Biochemist: The target is a SmpA/OmlA domain-containing lipoprotein from Xanthomonadaceae: MHIRILQIFFLVTLTSYSSSAVSSPLLSSLAAELRAMRALPMATPTNARCPSDTAPLIGLSQNQLQVALGKPDFINKSDRSWTYFFTSPVPPHQFGGGYPELSFAIGTTKRVVNVTCHYSR

The starting binder is a nanobody: QVKLQESGGGLVQPGESLTLSCAVSVRTFSTYAMGWYRQAPGKQREMVASILSDGRTFYLDSVKGRFTVSRDNTKNTVKLQMNSLKPEDTAIYYCNAFRFVDFTELDYWGQGTQVTVSS

Folding the sequences together gives this model.
Amino acid sequence: MHIRILQIFFLVTLTSYSSSAVSSPLLSSLAAELRAMRALPMATPTNARCPSDTAPLIGLSQNQLQVALGKPDFINKSDRSWTYFFTSPVPPHQFGGGYPELSFAIGTTKRVVNVTCHYSR
Amino acid sequence: QVKLQESGGGLVQPGESLTLSCAVSVRTFSTYAMGWYRQAPGKQREMVASILSDGRTFYLDSVKGRFTVSRDNTKNTVKLQMNSLKPEDTAIYYCNAFRFVDFTELDYWGQGTQVTVSS
């Protein structure tokens, strides 16, 4: 077994894993919801809720998140998390507001290792 | 081959009502988010109303209470009931179907239907 065979097998394995992680119906639903709310004027009232189960989002790649949800509203570099505000556009200095904040902890492999959702205060 | 066909536009007087309808030829229509957008001359296209696959709705504030979006997953249609129409509602109204799958945005648009509310 030579290096070229190992490289092909490695690439196929990565592609297969990535494809499996992309088939999350929850990510599809979140993408549609966020797109609809982001199309509203700034500070338009919404009634979004945190998802009841975030486990299906574990293992998504950082690239999948960006393609589906766009640019995160906040990046915390100390814990490597991306946060999305599930509401209409928010003024840059606004803090709180009661809308869902969905946070993705990105591991060293650039994949989601944890997801939390809480309502902003 | 996906097609979205809007109907129900026209010329009306202020205070009158119109119902827009959009017939959608997609497999798995129930998995798509549906929306109504409008564009007036010289303005950017704006979202007016949206209805998600789970039935949740979002509205532009200026149309809340006057417009109602609904969907029928058995007929593959989405409707916009527009009541108490005002001249500022004059625009081309577009139907949109959106779904995100596997790194791909499936984002389909109709040709639009004109709504004119006389001033």
């Amino acid at each position: 077994m030579h290096i070229r065979i190992l490289q092909i097998f490695f690439l196929v394995t990565l592609t297969s894993y990535s494809s499996s992680a992309v088939s999350s119906p929850l990510l599809s639903s979140l993408a549609a919801e966020l797109r609809a709310m982001r199309a509203l004027p700034m500070a338009t009232p919404t009634n979004a809720r945190c998802p009841s189960d975030t486990a299906p989002l574990i293992g998504l790649s950082q690239n999948q998140l960006q393609v589906a949800l766009g640019k995160p509203d906040f990046i915390n570099k100390s814990d490597r998390s991306w946060t999305y505000f599930f509401t209409s556009p928010v003024p840059p200095h606004q803090f709180g507001g009661g809308y869902p904040e969905l946070s993705f902890a990105i591991g060293t492999t650039k994949r989601v290792v944890n997801v939390t959702c809480h309502y902003s205060r | 081959q996906v097609k979205l066909q809007e109907s129900g536009g026209g010329l009306v007087q202020p205070g009158e009502s119109l119902t827009l309808s959009c017939a959608v030829s997609v497999r798995t229509f129930s998995t798509y988010a549906m929306g109504w957008y409008r564009q007036a001359p010289g303005k950017q296209r704006e979202m007016v109303a949206s209805i998600l696959s789970d039935g949740r709705t979002f509205y532009l504030d200026s149309v809340k209470g006057r417009f109602t979006v609904s969907r029928d997953n058995t007929k593959n249609t989405v409707k916009l009931q527009m009541n108490s129409l005002k001249p500022e509602d004059t625009a081309i109204y577009y139907c949109n179907a959106f779904r995100f799958v596997d790194f791909t945005e499936l984002d389909y648009w109709g040709q639009g239907t004109q709504v004119t509310v006389s001033s």

How does it sit?

Structural biologist: Every structure and binding outcome here is computed, not measured. Numbering runs sequentially along each chain, without an antibody scheme.

The nanobody lies along a target helix. In CDR2, L52 packs against target E33, R56 forms a salt bridge with it, and F58 covers target A36 and M37. Framework M47 and L60 meet the target's A36 to P41 stretch. In CDR3, N96, F98 and D107 surround target R35, while F100 and F103 reach a neighbouring helix.

Biochemist: Are the binder changes F58->E and D102->L predicted to be beneficial?

Structural biologist: No, strongly detrimental. L102 gains packing on target V22, and E58 hydrogen-bonds to the target backbone at N47 and A48. But the ring's contact with target A36 disappears, and the new carboxylate probably repels target E33.

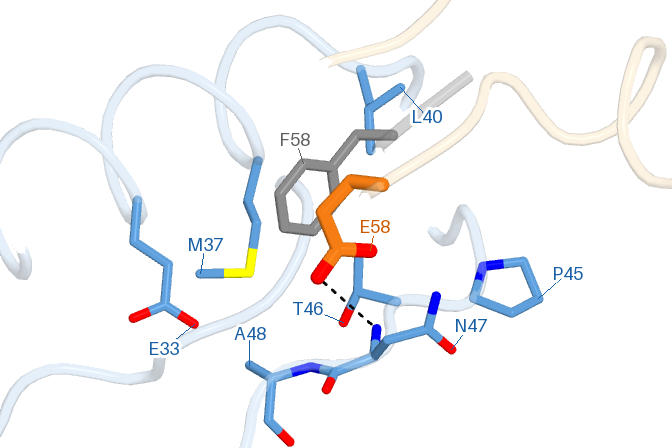
F58->E near target E33, M37 and N47, with the old side chain gray, the new orange and target residues blue. Dashes in these pictures mark polar contacts in a single prediction; the text counts only contacts that most of the models share.

Biochemist: Is predicted binding lower or higher after F98->L and D107->S?

Structural biologist: Much lower, with no reliable pose. Both the ring and the acid that met target R35 are gone, and either loss could be responsible.

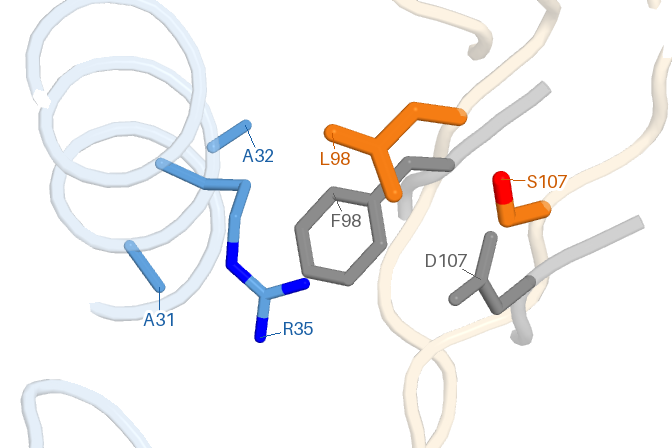
F98->L and D107->S beside target A31, A32 and R35.

Biochemist: Do F58->S and F98->T loosen the modelled hold?

Structural biologist: Yes, severely, and the binder cannot be placed confidently. Small polar side chains presumably cannot replace two rings lying along the target helix.

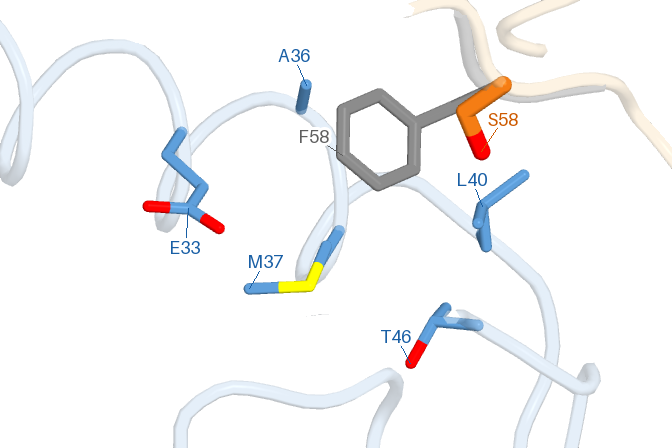
F58->S overlaid on the earlier pose, near target A36 and M37.

Biochemist: Do the predictions favor N96->S with D102->I?

Structural biologist: No, this mutant is far worse and has no dependable pose. Serine may be too short to keep N96's hydrogen bond to target R35, although isoleucine could contribute too.

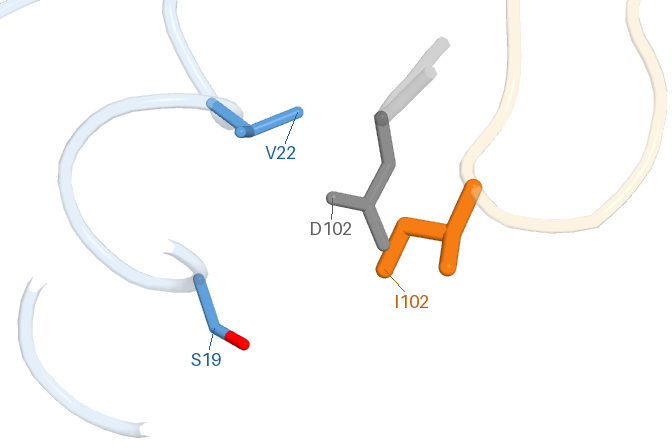
D102->I overlaid on the earlier pose, near target S19 and V22.

Biochemist: Does predicted binding fall or rise with F100->V and F103->Q?

Structural biologist: It rises, and this becomes the working design. V100 covers less surface than the ring but keeps the backbone hydrogen bond to target S28 and packing on A31 and A68. Q103 still packs on target Q64 and adds a hydrogen bond to N63, plausibly suiting that polar patch.

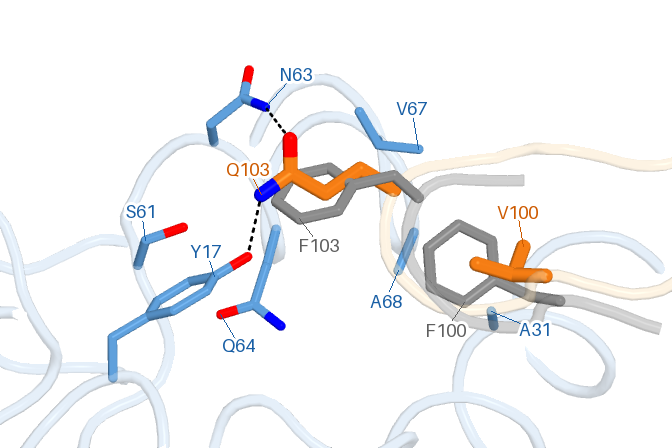
F100->V and F103->Q near target A31, N63, Q64 and A68.

Biochemist: Do L52->W and D107->Q weaken the predicted grip?

Structural biologist: Yes, greatly, leaving no trustworthy pose. Tryptophan may crowd target A32 and E33, where leucine fits, and glutamine lacks the charge to pair with target R35.

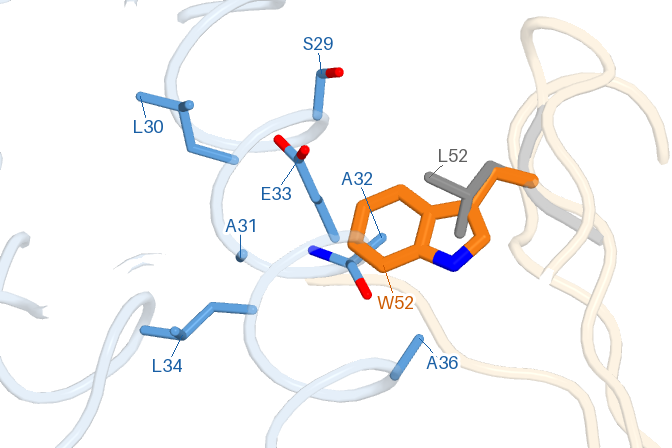
L52->W overlaid on the earlier pose, near target A32 and E33.

Biochemist: Are Y59->I in CDR2 and D102->G in CDR3 expected to help?

Structural biologist: Yes, and both join the working design. Each position only grazes the target before and after, so direct contacts explain little. Glycine may let the loop settle differently: V100 trades packing on target A31 for S28, and Q103 picks up target A21.

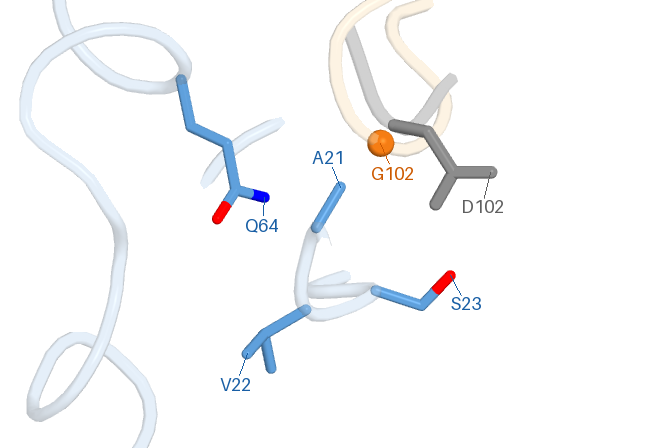
D102->G near target A21, V22, S23 and Q64.

Biochemist: Is computed binding lower or higher with L52->S and I59->V?

Structural biologist: Far lower, and the pose is uncertain. I59 only brushes target L40, so losing leucine's packing on target A32 and E33 is the likelier cause.

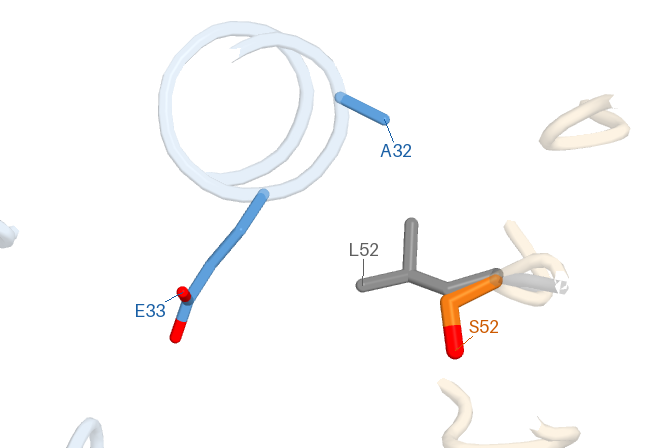
L52->S overlaid on the earlier pose, beside target A32 and E33.

Biochemist: Do L52->G and D107->H reduce the modelled hold?

Structural biologist: Yes, sharply, again without a convincing pose. Glycine has no side chain to pack against the helix, and histidine cannot offer target R35 a negative charge.

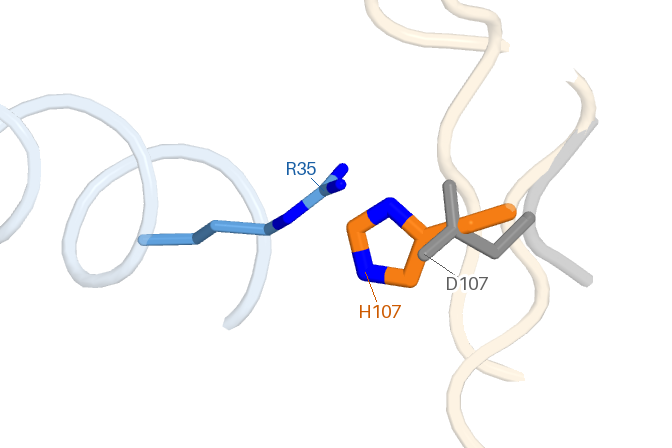
D107->H overlaid on the earlier pose, beside target R35.

Biochemist: Would R56->T with F58->W be a predicted benefit?

Structural biologist: No, a large setback, and the binder sits differently. The salt bridge to target E33 is lost, and W58 lies on target Q64 instead of A36 and M37. The lost charge, the larger ring or both may dislodge CDR2.

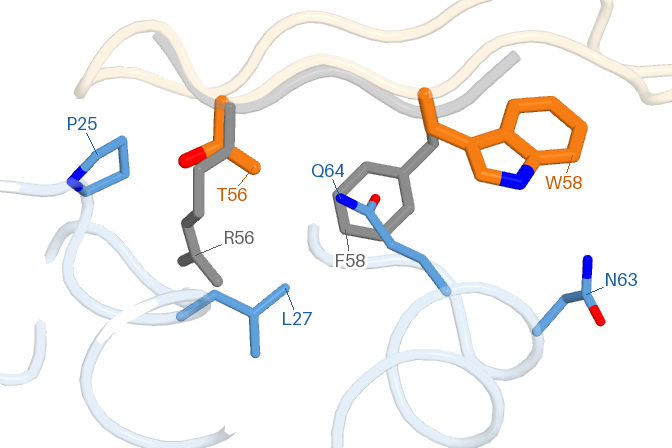
R56->T and F58->W with the old binder overlaid on the new pose, near target P25, L27 and Q64.

Biochemist: Which way does predicted binding move with the binder's A33->W in CDR1 and T104->R in CDR3?

Structural biologist: Steeply down, with no credible pose. The original residues merely skim target A32 and V67, respectively, but there may be no room for much larger ones.

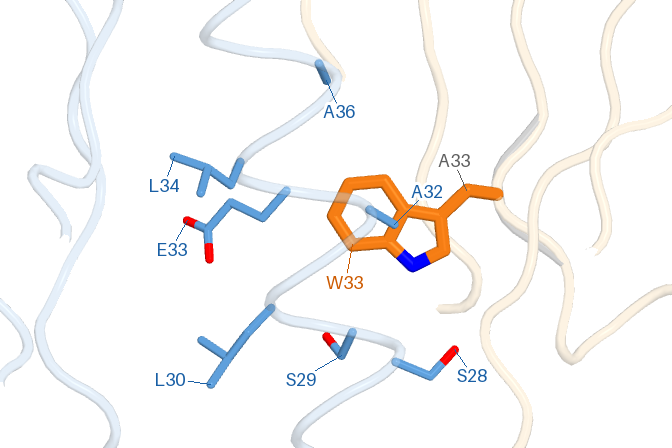
Binder A33->W overlaid on the earlier pose, near target S29, A32 and E33.

Biochemist: Do Q103->F and E105->D loosen the predicted hold?

Structural biologist: No, it is about the same, so the working design stays. F103 packs on the same target residues, A21, N63 and Q64, without the hydrogen bond, and position 105 remains marginal. That bond therefore seems dispensable, and the earlier gain may owe more to V100.

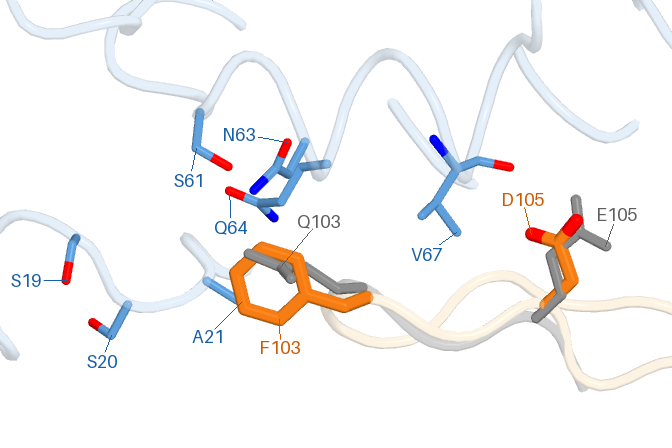
Q103->F and E105->D near target A21, N63, Q64 and V67.

Biochemist: Are L52->F and F58->L beneficial in the model?

Structural biologist: They make little difference and are not kept. F52 adds packing on target A36, while L58 keeps A36 and M37 and trades E33 for L40. Binder D54 also comes near the like-charged target E33. Both positions apparently accept leucine or phenylalanine, at least when exchanged together.

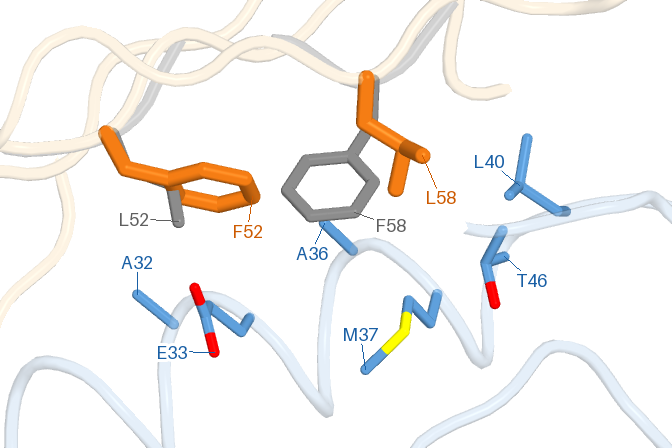
L52->F and F58->L along target A32, E33, A36, M37 and L40.

Biochemist: Is predicted binding lower or higher after F98->H and T104->V?

Structural biologist: Much lower, and the pose shifts. H98 leaves target A31, A32 and R35 and just brushes R111, while V104 makes no lasting contact. A smaller, more polar ring seems a poor substitute on that patch.

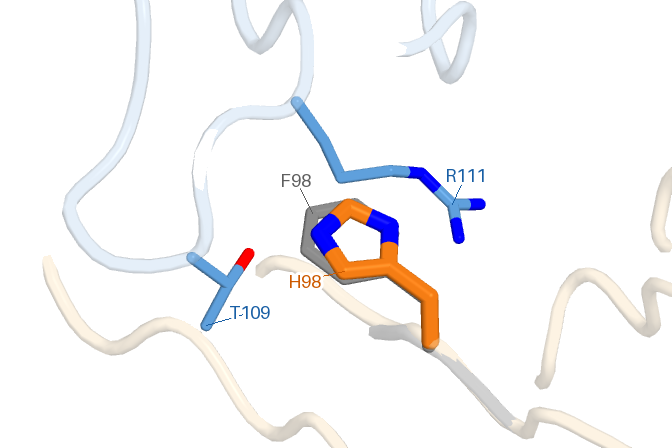
F98->H with the old binder overlaid on the new pose, near target T109 and R111.

Biochemist: Do N96->D and E105->A weaken the modelled grip?

Structural biologist: No, it becomes firmer, and both enter the working design. The hydrogen bond from position 96 to target R35 becomes a salt bridge, alongside D107's. That is the likelier reason, though the changes come together: A105 only skims target V67, and Q103 loses packing on target A21.

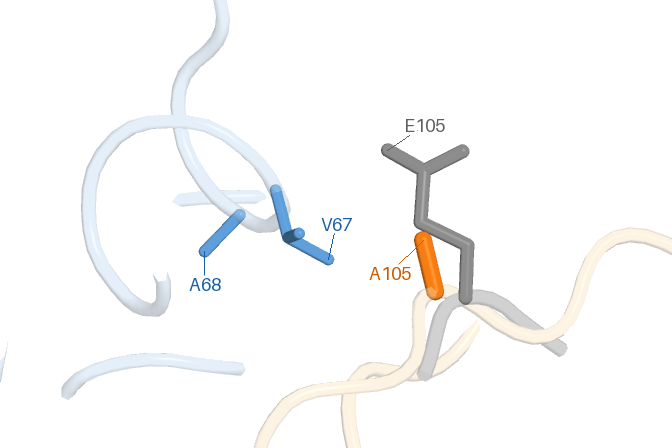
E105->A near target V67 and A68.

Biochemist: Are S50->N in CDR2 and R99->K in CDR3 predicted to help?

Structural biologist: They leave things essentially level and are not retained. The pose shifts, N50 packs on target A36, which serine only grazed, and K99 stays at the fringe of target S28. Extra contact need not bring a gain.

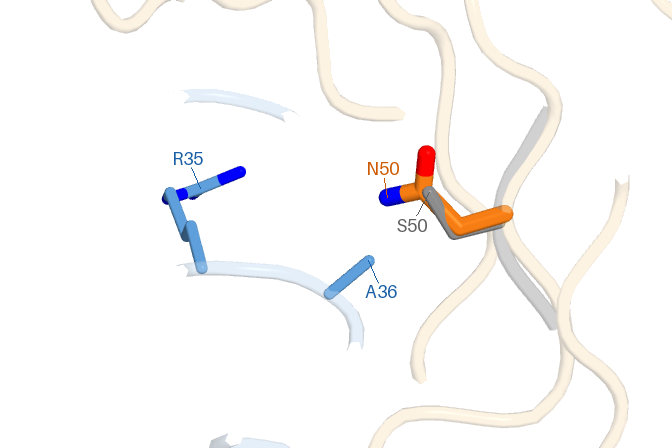
S50->N beside target R35 and A36.

Biochemist: Does computed binding fall or rise with L52->R and R99->S?

Structural biologist: It falls a long way, and no pose is reliable. Arginine might seem a good partner for target E33, but position 52 appears to need hydrophobic packing, and R56 already supplies the charge.

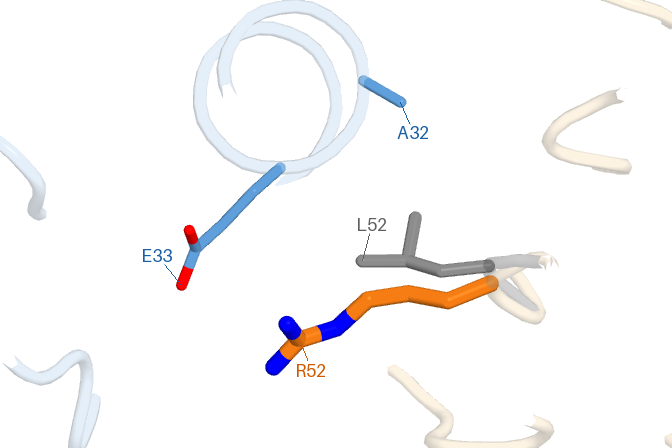
L52->R overlaid on the earlier pose, beside target A32 and E33.

Biochemist: Do D96->L and G102->S reduce the predicted hold?

Structural biologist: Yes, greatly. L96 cannot form the salt bridge and hardly reaches target R35, the pose shifts, and V100 loses packing on target S28. S102 stays peripheral, so the missing acid is the main suspect.

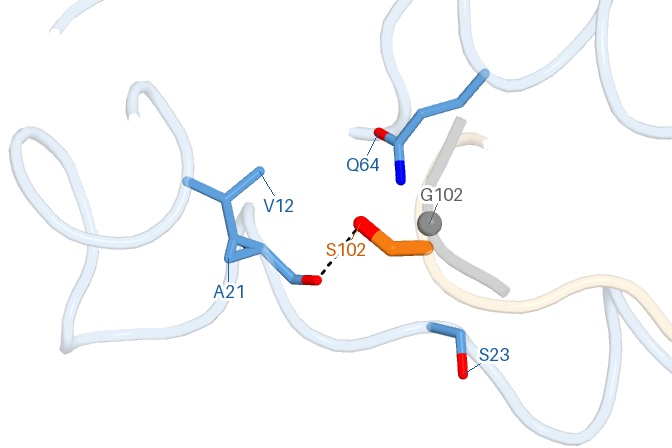
G102->S near target A21, S23 and Q64.

Biochemist: Do the predictions favor R56->Y with R99->H?

Structural biologist: No, this mutant is worse. Y56 hydrogen-bonds to target N47 and H99 to target S28, but these apparently do not repay the lost salt bridge to target E33.

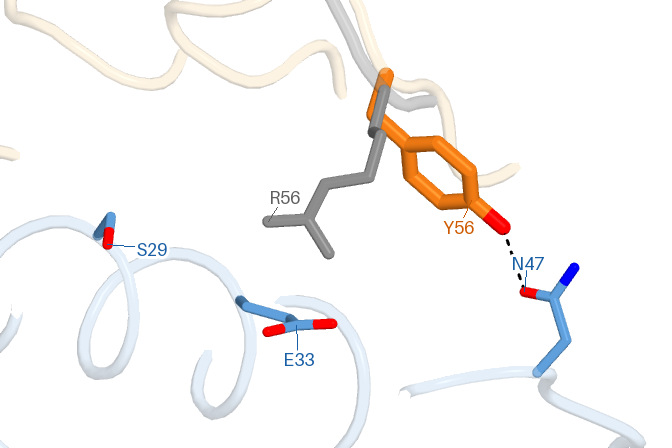
R56->Y near target S29, E33 and N47.

Biochemist: Which design comes out best overall?

Structural biologist: The one carrying Y59->I, N96->D, F100->V, D102->G, F103->Q and E105->A. It is predicted to bind far better than the start, with a confidently modelled interface.

Its sequence is: QVKLQESGGGLVQPGESLTLSCAVSVRTFSTYAMGWYRQAPGKQREMVASILSDGRTFILDSVKGRFTVSRDNTKNTVKLQMNSLKPEDTAIYYCDAFRVVGQTALDYWGQGTQVTVSS

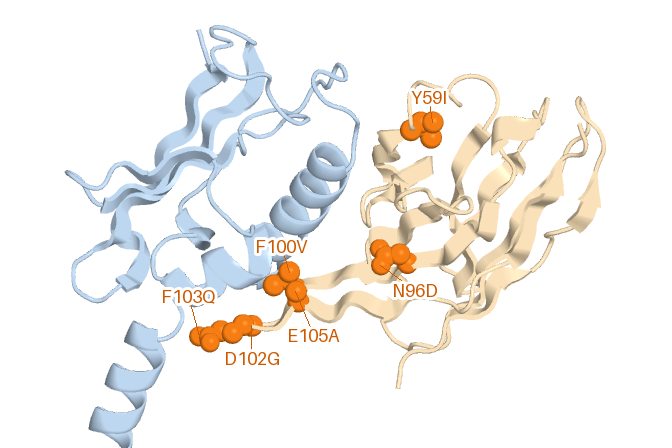
The final complex, with the target pale blue, the binder pale orange and side chains that differ from the start as orange spheres.

Biochemist: What does this target want from a binder?

Structural biologist: The predictions favor complementary charges around a hydrophobic strip, though paired changes make individual roles an inference. Target R35 suits acids at binder positions 96 and 107, and target E33 suits arginine at 56. Between them, the helix favors phenylalanine at 98 and leucine or phenylalanine at 52 and 58, with binder M47 and L60 extending the packing toward target P41.

Farther along CDR3, valine suffices at 100, whose backbone bonds to target S28. Position 103 accepts glutamine or phenylalanine, and the best design has small residues at 102 and 105.

The predictions argue against removing those salt bridges, placing an acid near target E33, or putting tiny, polar or tryptophan side chains in the hydrophobic strip. Adding bulk at binder positions 33 and 104 together also fares badly.